Sequence changes in a minibinder against an Aerococcus flavoprotein

The target is the electron transfer flavoprotein alpha subunit C-terminal domain-containing protein from Aerococcus.

Target sequence: MERIPGEPQTNQITEVDKVVAVGRGMKMQDNLVHTEKVADLLGAKVGATRPLAENGWYTHDEQIGQSGVTIQPQLLLNFGIAGAIQYTVGMNQAKFVFSVNKDPKAAIFKESDVGYVGDAVAFAKALVKQIESK

Starting binder: RRRKKPEIRVNSSGEPKDPKDAIKYVKEAIKLFRENGEKVIFEIPGADDEIFEEIIEFALELIEENA

The predicted pose of the binder on its target:
């Protein structure tokens, strides 16, 4: 069942074990289907940075950070998030953090256990492909 | 201690020159992560499809282990 961005989720992202979070590095709204699919395949919920919530692509309950919600999942995947302090204060209690960002100097890597410097959209697509081939 | 782990950057200076050497460094970094729990950031300019697939497979392993 597909999620419709901008509608409230019945399970709050603050209450789940797995979160997939997206930021401006996803570039365009059309690319969000890939990270939604990653989340669906993993049984995770989706969160976003403030700019994406302000665009109306995600709700305030899905906005992670100082002006949104604070999460502490067992697993957090960050796609295209720079990791400004306003974001990281909302996720710095996560147990395991894997982050993808094209900028090798992105601050998000300081808050990550493992990171990949590269295109977040391509990484999400590749994860979907790999999970579906199992 | 748990605040910060030592960070490993695979090829943060733009090395290696040969893509086959890059896969060796990726595998070495994965081994250090597994053995020592060290933080790993993969920065591999010019990574080919083989290197990318290796990192994707590693990411999926981590996802399954921490889910």
């Amino acid at each position: 069942m597909e999620r419709i961005p901008g509608e409230p989720q019945t399970n709050q992202i603050t209450e789940v074990d797995k979160v997939v979070a997206v930021g401006r590095g996803m570039k365009m709204q059309d690319n969000l289907v890939h990270t939604e699919k990653v989340a669906d395949l993993l049984g995770a919920k989706v969160g976003a940075t403030r700019p994406l919530a302000e665009n109306g692509w995600y709700t305030h309950d899905e906005q992670i950070g100082q002006s949104g919600v604070t999460i502490q999942p067992q697993l957090l995947l960050n796609f295209g998030i720079a990791g400004a302090i306003q974001y990281t204060v909302g996720m710095n209690q996560a147990k395991f953090v894997f982050s993808v960002n094209k900028d090798p100097k992105a601050a998000i890597f300081k808050e990550s256990d493992v990171g990949y410097v590269g295109d977040a959209v391509a990484f999400a697509k590749a994860l979907v492909k790999q999970i579906e081939s199992k | 201690r748990r605040r910060k782990k030592p960070e490993i950057r695979v090829n943060s200076s733009g090395e290696p020159k040969d893509p086959k050497d890059a896969i060796k460094y990726v595998k070495e970094a994965i081994k250090l992560f597994r053995e020592n729990g060290e933080k790993v950031i993969f920065e591999i300019p010019g990574a080919d499809d083989e290197i990318f697939e290796e990192i994707i497979e590693f990411a999926l392993e981590l996802i399954e282990e921490n889910a």

All structures, and the effect of every change, are inferred from computed predictions rather than measured.

Trial 1 applies F52W/N66F to the starting binder, the initial parent. In the binder's second helix, Phe52 rests against target Tyr116, Phe123 and Ala126, and Asn66 against target Phe96. The pair is predicted to diminish binding. Trp52 adds target Ala122 and Phe66 adds target Gln74 and Leu75, but binder Ala67 leaves target Lys18, so the larger rings may seat the helix less well.

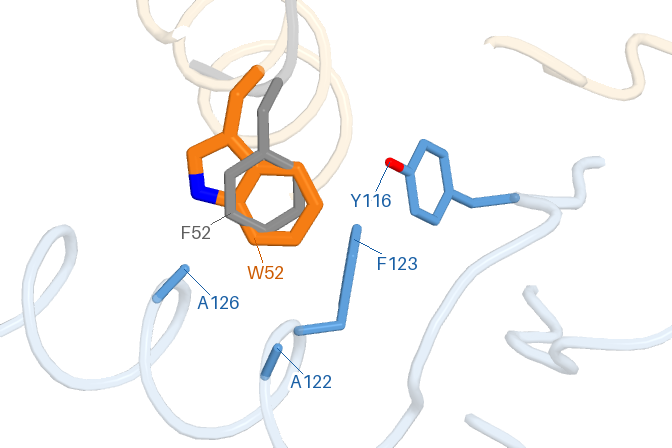
F52W, with the old side chain gray, the new one orange, and target Tyr116, Ala122, Phe123 and Ala126 blue. Here and below, any dashes link polar atoms that lie close in one sampled model; the text follows the consensus of the predictions, so the two can differ.

Trial 2 makes V40Y/L62M/I63E/E64D. Val40, in the binder's second strand, pairs its backbone with target Asp113 and Gly115. Along the helix, Leu62 meets target Phe96, Phe98 and Val114, Ile63 meets target Leu42, Leu75 and Leu77, and Glu64 grazes target Lys134. Predicted binding diminishes sharply, and the binder cannot be placed reliably. A charge among leucines is a plausible cause, although Tyr40 or the other changes may contribute.

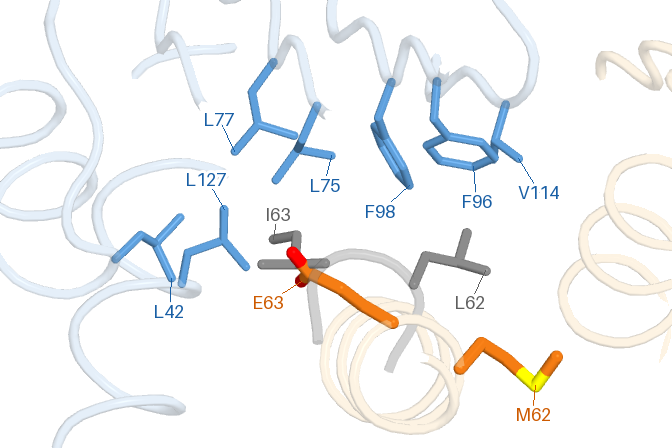
I63E/L62M overlaid on the parent's pose, near target Leu42, Leu75, Leu77, Phe96 and Phe98.

In trial 3, I56V/A59V alters the middle of the helix, where Ile56 touches target Phe123, Ala126, Leu127 and Gln130, and Ala59 touches target Phe98 and Phe123. Predicted binding is essentially unchanged, and the parent stays. Both valines keep these partners, suggesting that this largely nonpolar surface tolerates small shifts in size.

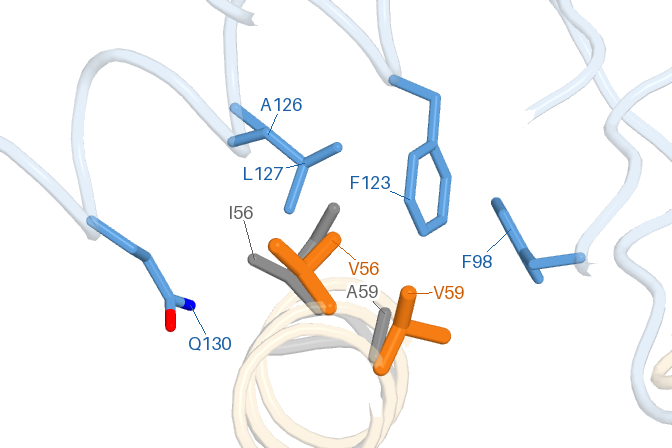
I56V/A59V beside target Phe98, Phe123, Ala126, Leu127 and Gln130.

Trial 4 brings I41S/F42L to the second strand. Ile41 lies against target Phe109 and Gly115, while Phe42 contacts target Val114 and Tyr116 and pairs its backbone with target Gly115 and Val117. The changes leave predicted binding about level and are not kept. Side-chain contacts fade at both positions, but the backbone pairing survives, and new contacts from binder Arg1 to target Ala94 and Glu111 may compensate.

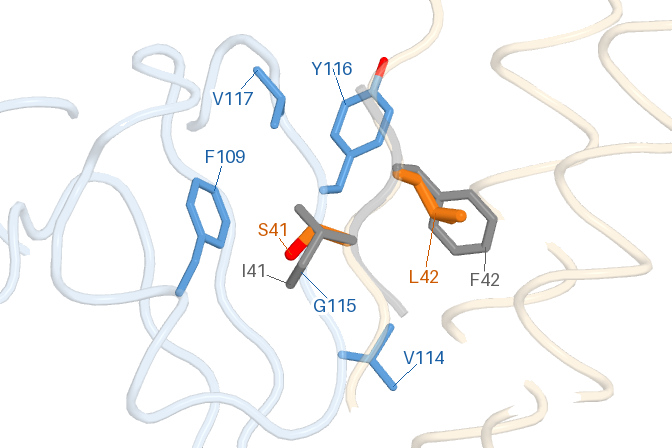
I41S/F42L with target Phe109 and Val114 through Val117.

Trial 5, K39G/A67R, replaces the strand's Lys39, which hydrogen-bonds to the backbone of target Phe109 and Lys110, and the terminal Ala67, which touches target Lys18. Binding is predicted to diminish. Gly39 loses those bonds and Arg67 puts a positive charge near the target's Lys18; either could be responsible.

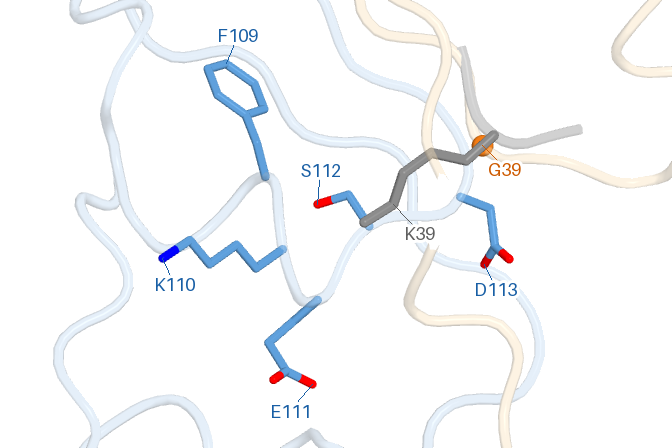
K39G beside target Phe109 through Asp113.

Trial 6 pairs a change at the same lysine with one at Asn66, next to target Phe96: K39Y/N66L. This is also predicted to diminish binding. Leu66 keeps its partner, but Tyr39 only brushes target Ser112 and Asp113, and binder Ala67 loses its contact. Together, trials 5 and 6 suggest that the lysine's hydrogen bonds matter, though neither isolates them.

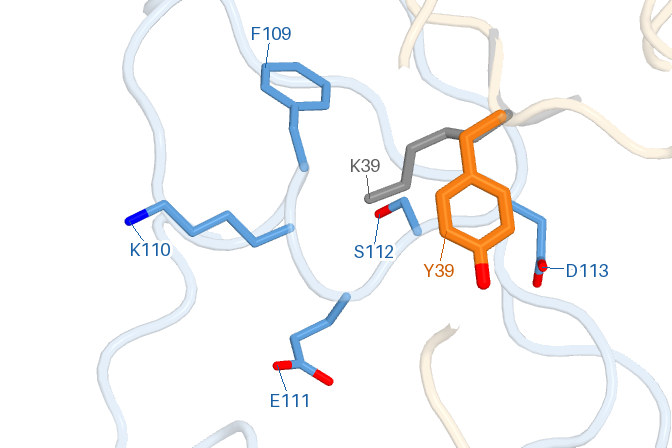
K39Y beside target Phe109 through Asp113.

Trial 7 makes E53L/I55V/E57N/N66M along the helix. Glu53 has no steady partner, Ile55 touches target Tyr116, Glu57 grazes target Gln130, and Asn66 touches target Phe96. Predicted binding holds steady, so the parent remains. Leu53 and Asn57 engage target Gln130, Val55 adds target Phe123, and Met66 adds target Leu75. Contacts lost by binder Leu62, Ile63 and Ala67 may offset these gains.

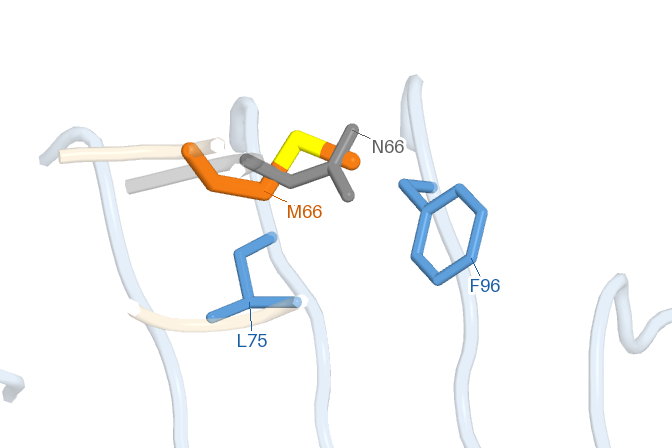
N66M with target Leu75 and Phe96.

In trial 8, I55M/I63L replaces the isoleucines facing target Tyr116 and the target's Leu42, Leu75 and Leu77 cluster, respectively. The prediction is diminished binding. Both new residues keep the same partners, so the contacts do not explain the result.

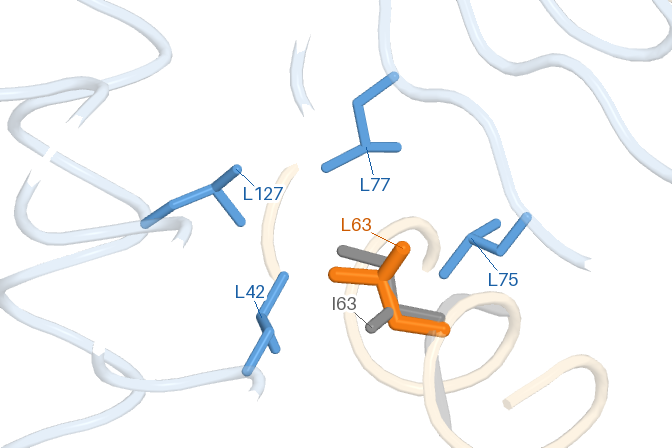
I63L among target Leu42, Leu75, Leu77 and Leu127.

Trial 9, V40L/E53N, changes Val40, whose backbone pairs with target Asp113 and Gly115, and Glu53, which lacks a steady partner. It is predicted to boost binding and becomes the parent. Contacts at both positions are unchanged. Leucine might support the strand better within the binder, but neither change is tested alone.

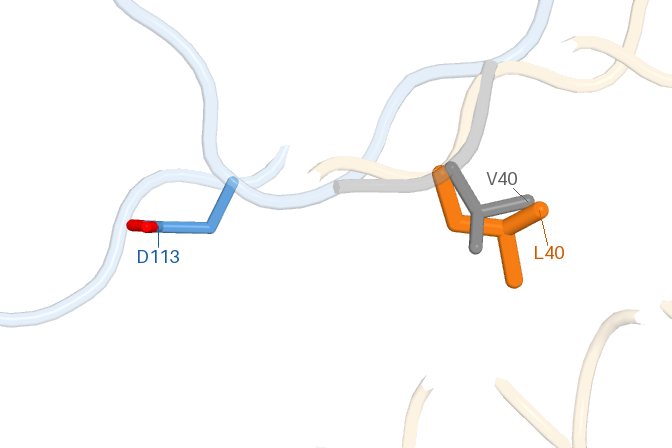
V40L beside target Asp113.

Trial 10 applies I56V/E57K. Ile56 lies along the target helix from Phe123 to Gln130, and in this parent Glu57 hydrogen-bonds to target Gln130. There is little difference in predicted binding, and the parent stands. Val56 keeps its partners while Lys57 loses the hydrogen bond, which therefore appears dispensable.

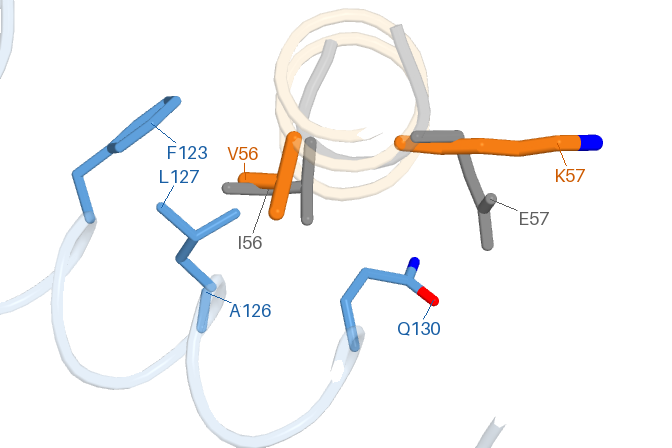
I56V/E57K with target Phe123, Ala126, Leu127 and Gln130.

Trial 11, L40H/F42H, alters the strand residues that pair with target Asp113, Gly115 and Val117; Phe42 also touches target Tyr116. The changes are predicted to diminish binding greatly. Neither histidine holds a steady contact, and binder Arg9, Phe33 and Lys39 also lose interactions. Polar rings in place of hydrophobic side chains probably unsettle the strand pairing.

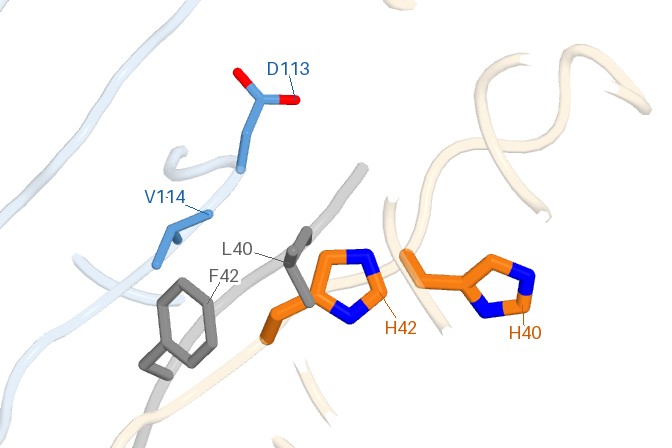
L40H/F42H near target Asp113 and Val114, with the parent overlaid on the new pose.

Trial 12 makes L40Y/A67S, where Leu40 pairs with target Asp113 and Gly115 and Ala67 touches target Lys18. Predicted binding is much diminished. Tyr40 loses the backbone bond to target Asp113, and Ser67 scarcely reaches the lysine. With trials 2 and 11, this suggests that a ring fits poorly at binder position 40.

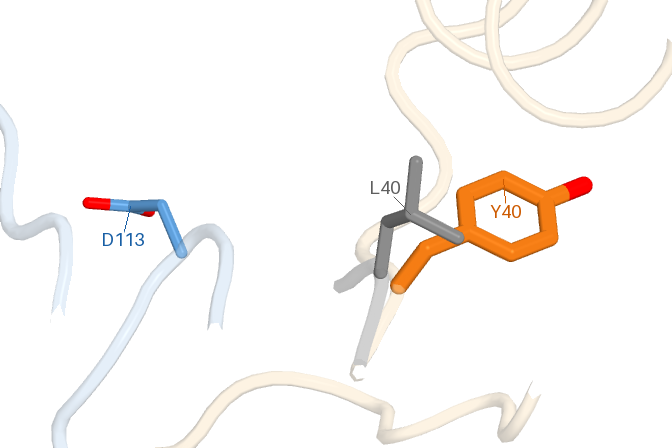
L40Y beside target Asp113.

In trial 13, F33H/A59S changes Phe33 of the binder's first helix, which contacts target Phe96 and Val114, and Ala59, which contacts target Phe98 and Phe123. A predicted boost in binding makes this the new parent. His33 retains only target Val114, and Ser59 only target Phe98. Binder Leu62 loses its aromatic partners, Ile63 trades target Leu42 for Phe98, and Asn66 gains a backbone hydrogen bond to target Gln74. The second helix may settle differently, but the contacts give no clear explanation.

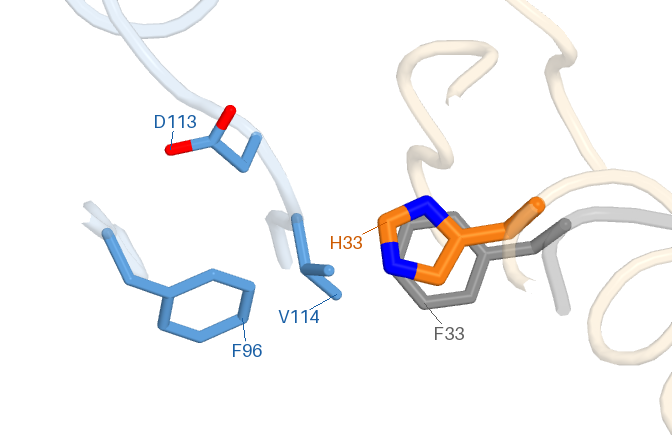
F33H with target Phe96, Asp113 and Val114.

Trial 14 makes R2D/R3E/F42Y/I56V. In the parent's N-terminal loop, Arg2 forms a salt bridge with target Asp113, among other contacts, and Arg3 forms one with target Glu111. Phe42 touches target Tyr116, and Ile56 lies along the target helix. The set is predicted to boost binding and is carried forward. Asp2 and Glu3 disengage, Val56 keeps its partners, and Tyr42 adds target Phe98 and Val114 while preserving the backbone pairing. Since I56V appeared in two neutral trials, the tyrosine's broader packing is a plausible cause, but it is not isolated.

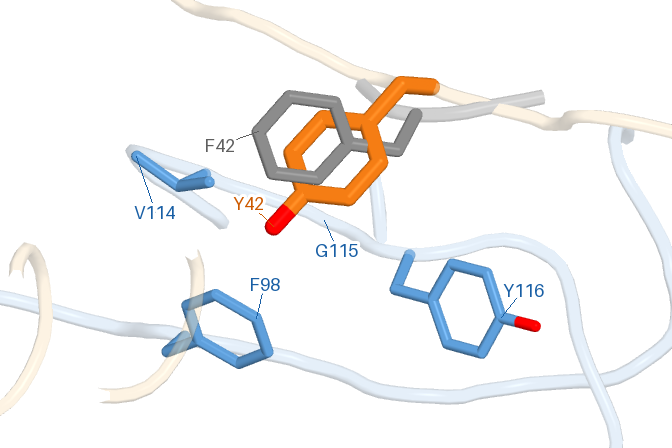
F42Y with target Phe98, Val114, Gly115 and Tyr116.

Trial 15, E43D/A67I, changes the strand's Glu43, which rests on target Val117, and Ala67, now only grazing target Lys18, Gln74 and Leu75. Binding is predicted to diminish. Asp43 keeps its partner and Ile67 lies against target Lys18 and Leu75, so no lost contact accounts for the outcome.

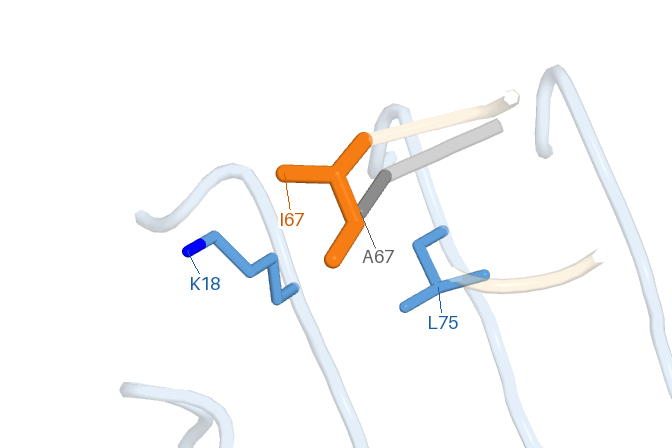
A67I beside target Lys18 and Leu75.

Trial 16, E3R/E43D, reverts the disengaged Glu3 and again shortens Glu43 beside target Val117. The pair diminishes predicted binding. Arg3 does not recover its salt bridge, and Asp43 still touches the valine. E43D is shared with trial 15, suggesting that aspartate, which is shorter and generally less suited to strands, is the liability.

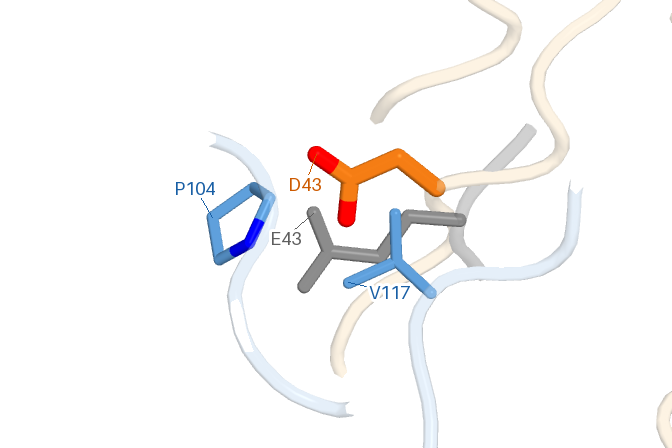
E43D with target Pro104 and Val117.

The best design comes from trial 14 and carries R2D/R3E/F33H/V40L/F42Y/E53N/I56V/A59S. Its interface is modelled with confidence, and together these changes are predicted to boost binding greatly over the start.

Final binder: RDEKKPEIRVNSSGEPKDPKDAIKYVKEAIKLHRENGEKLIYEIPGADDEIFNEIVEFSLELIEENA

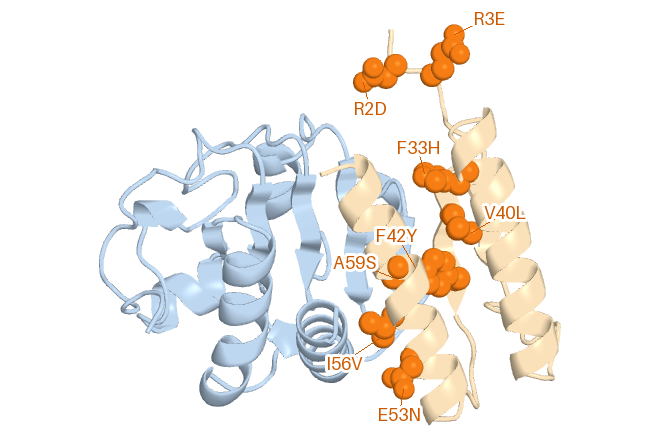
The final complex, with the target pale blue, the binder pale orange, and side chains that differ from the start as orange spheres.

Against this target, the predictions favor a binder strand whose positions 40 and 42 pair with the backbone of target Asp113, Gly115 and Val117. That strand does best with a hydrogen-bonding lysine at 39, an aliphatic residue such as leucine at 40, tyrosine at 42 and glutamate at 43. They also favor a helix with a mostly nonpolar face: Phe52, Ile55, Val56 and Leu60 cover target Tyr116 and the helix from Ala122 to Ile131, a small residue at 59 faces target Phe98, and Ile63 meets target Leu75 and Leu77. Salt bridges from the binder's N-terminus appear unnecessary. Although every change was tested in combination, the predictions argue against rings at binder position 40, loss of Lys39, aspartate at 43, a charge at 63 and bulky residues at 67.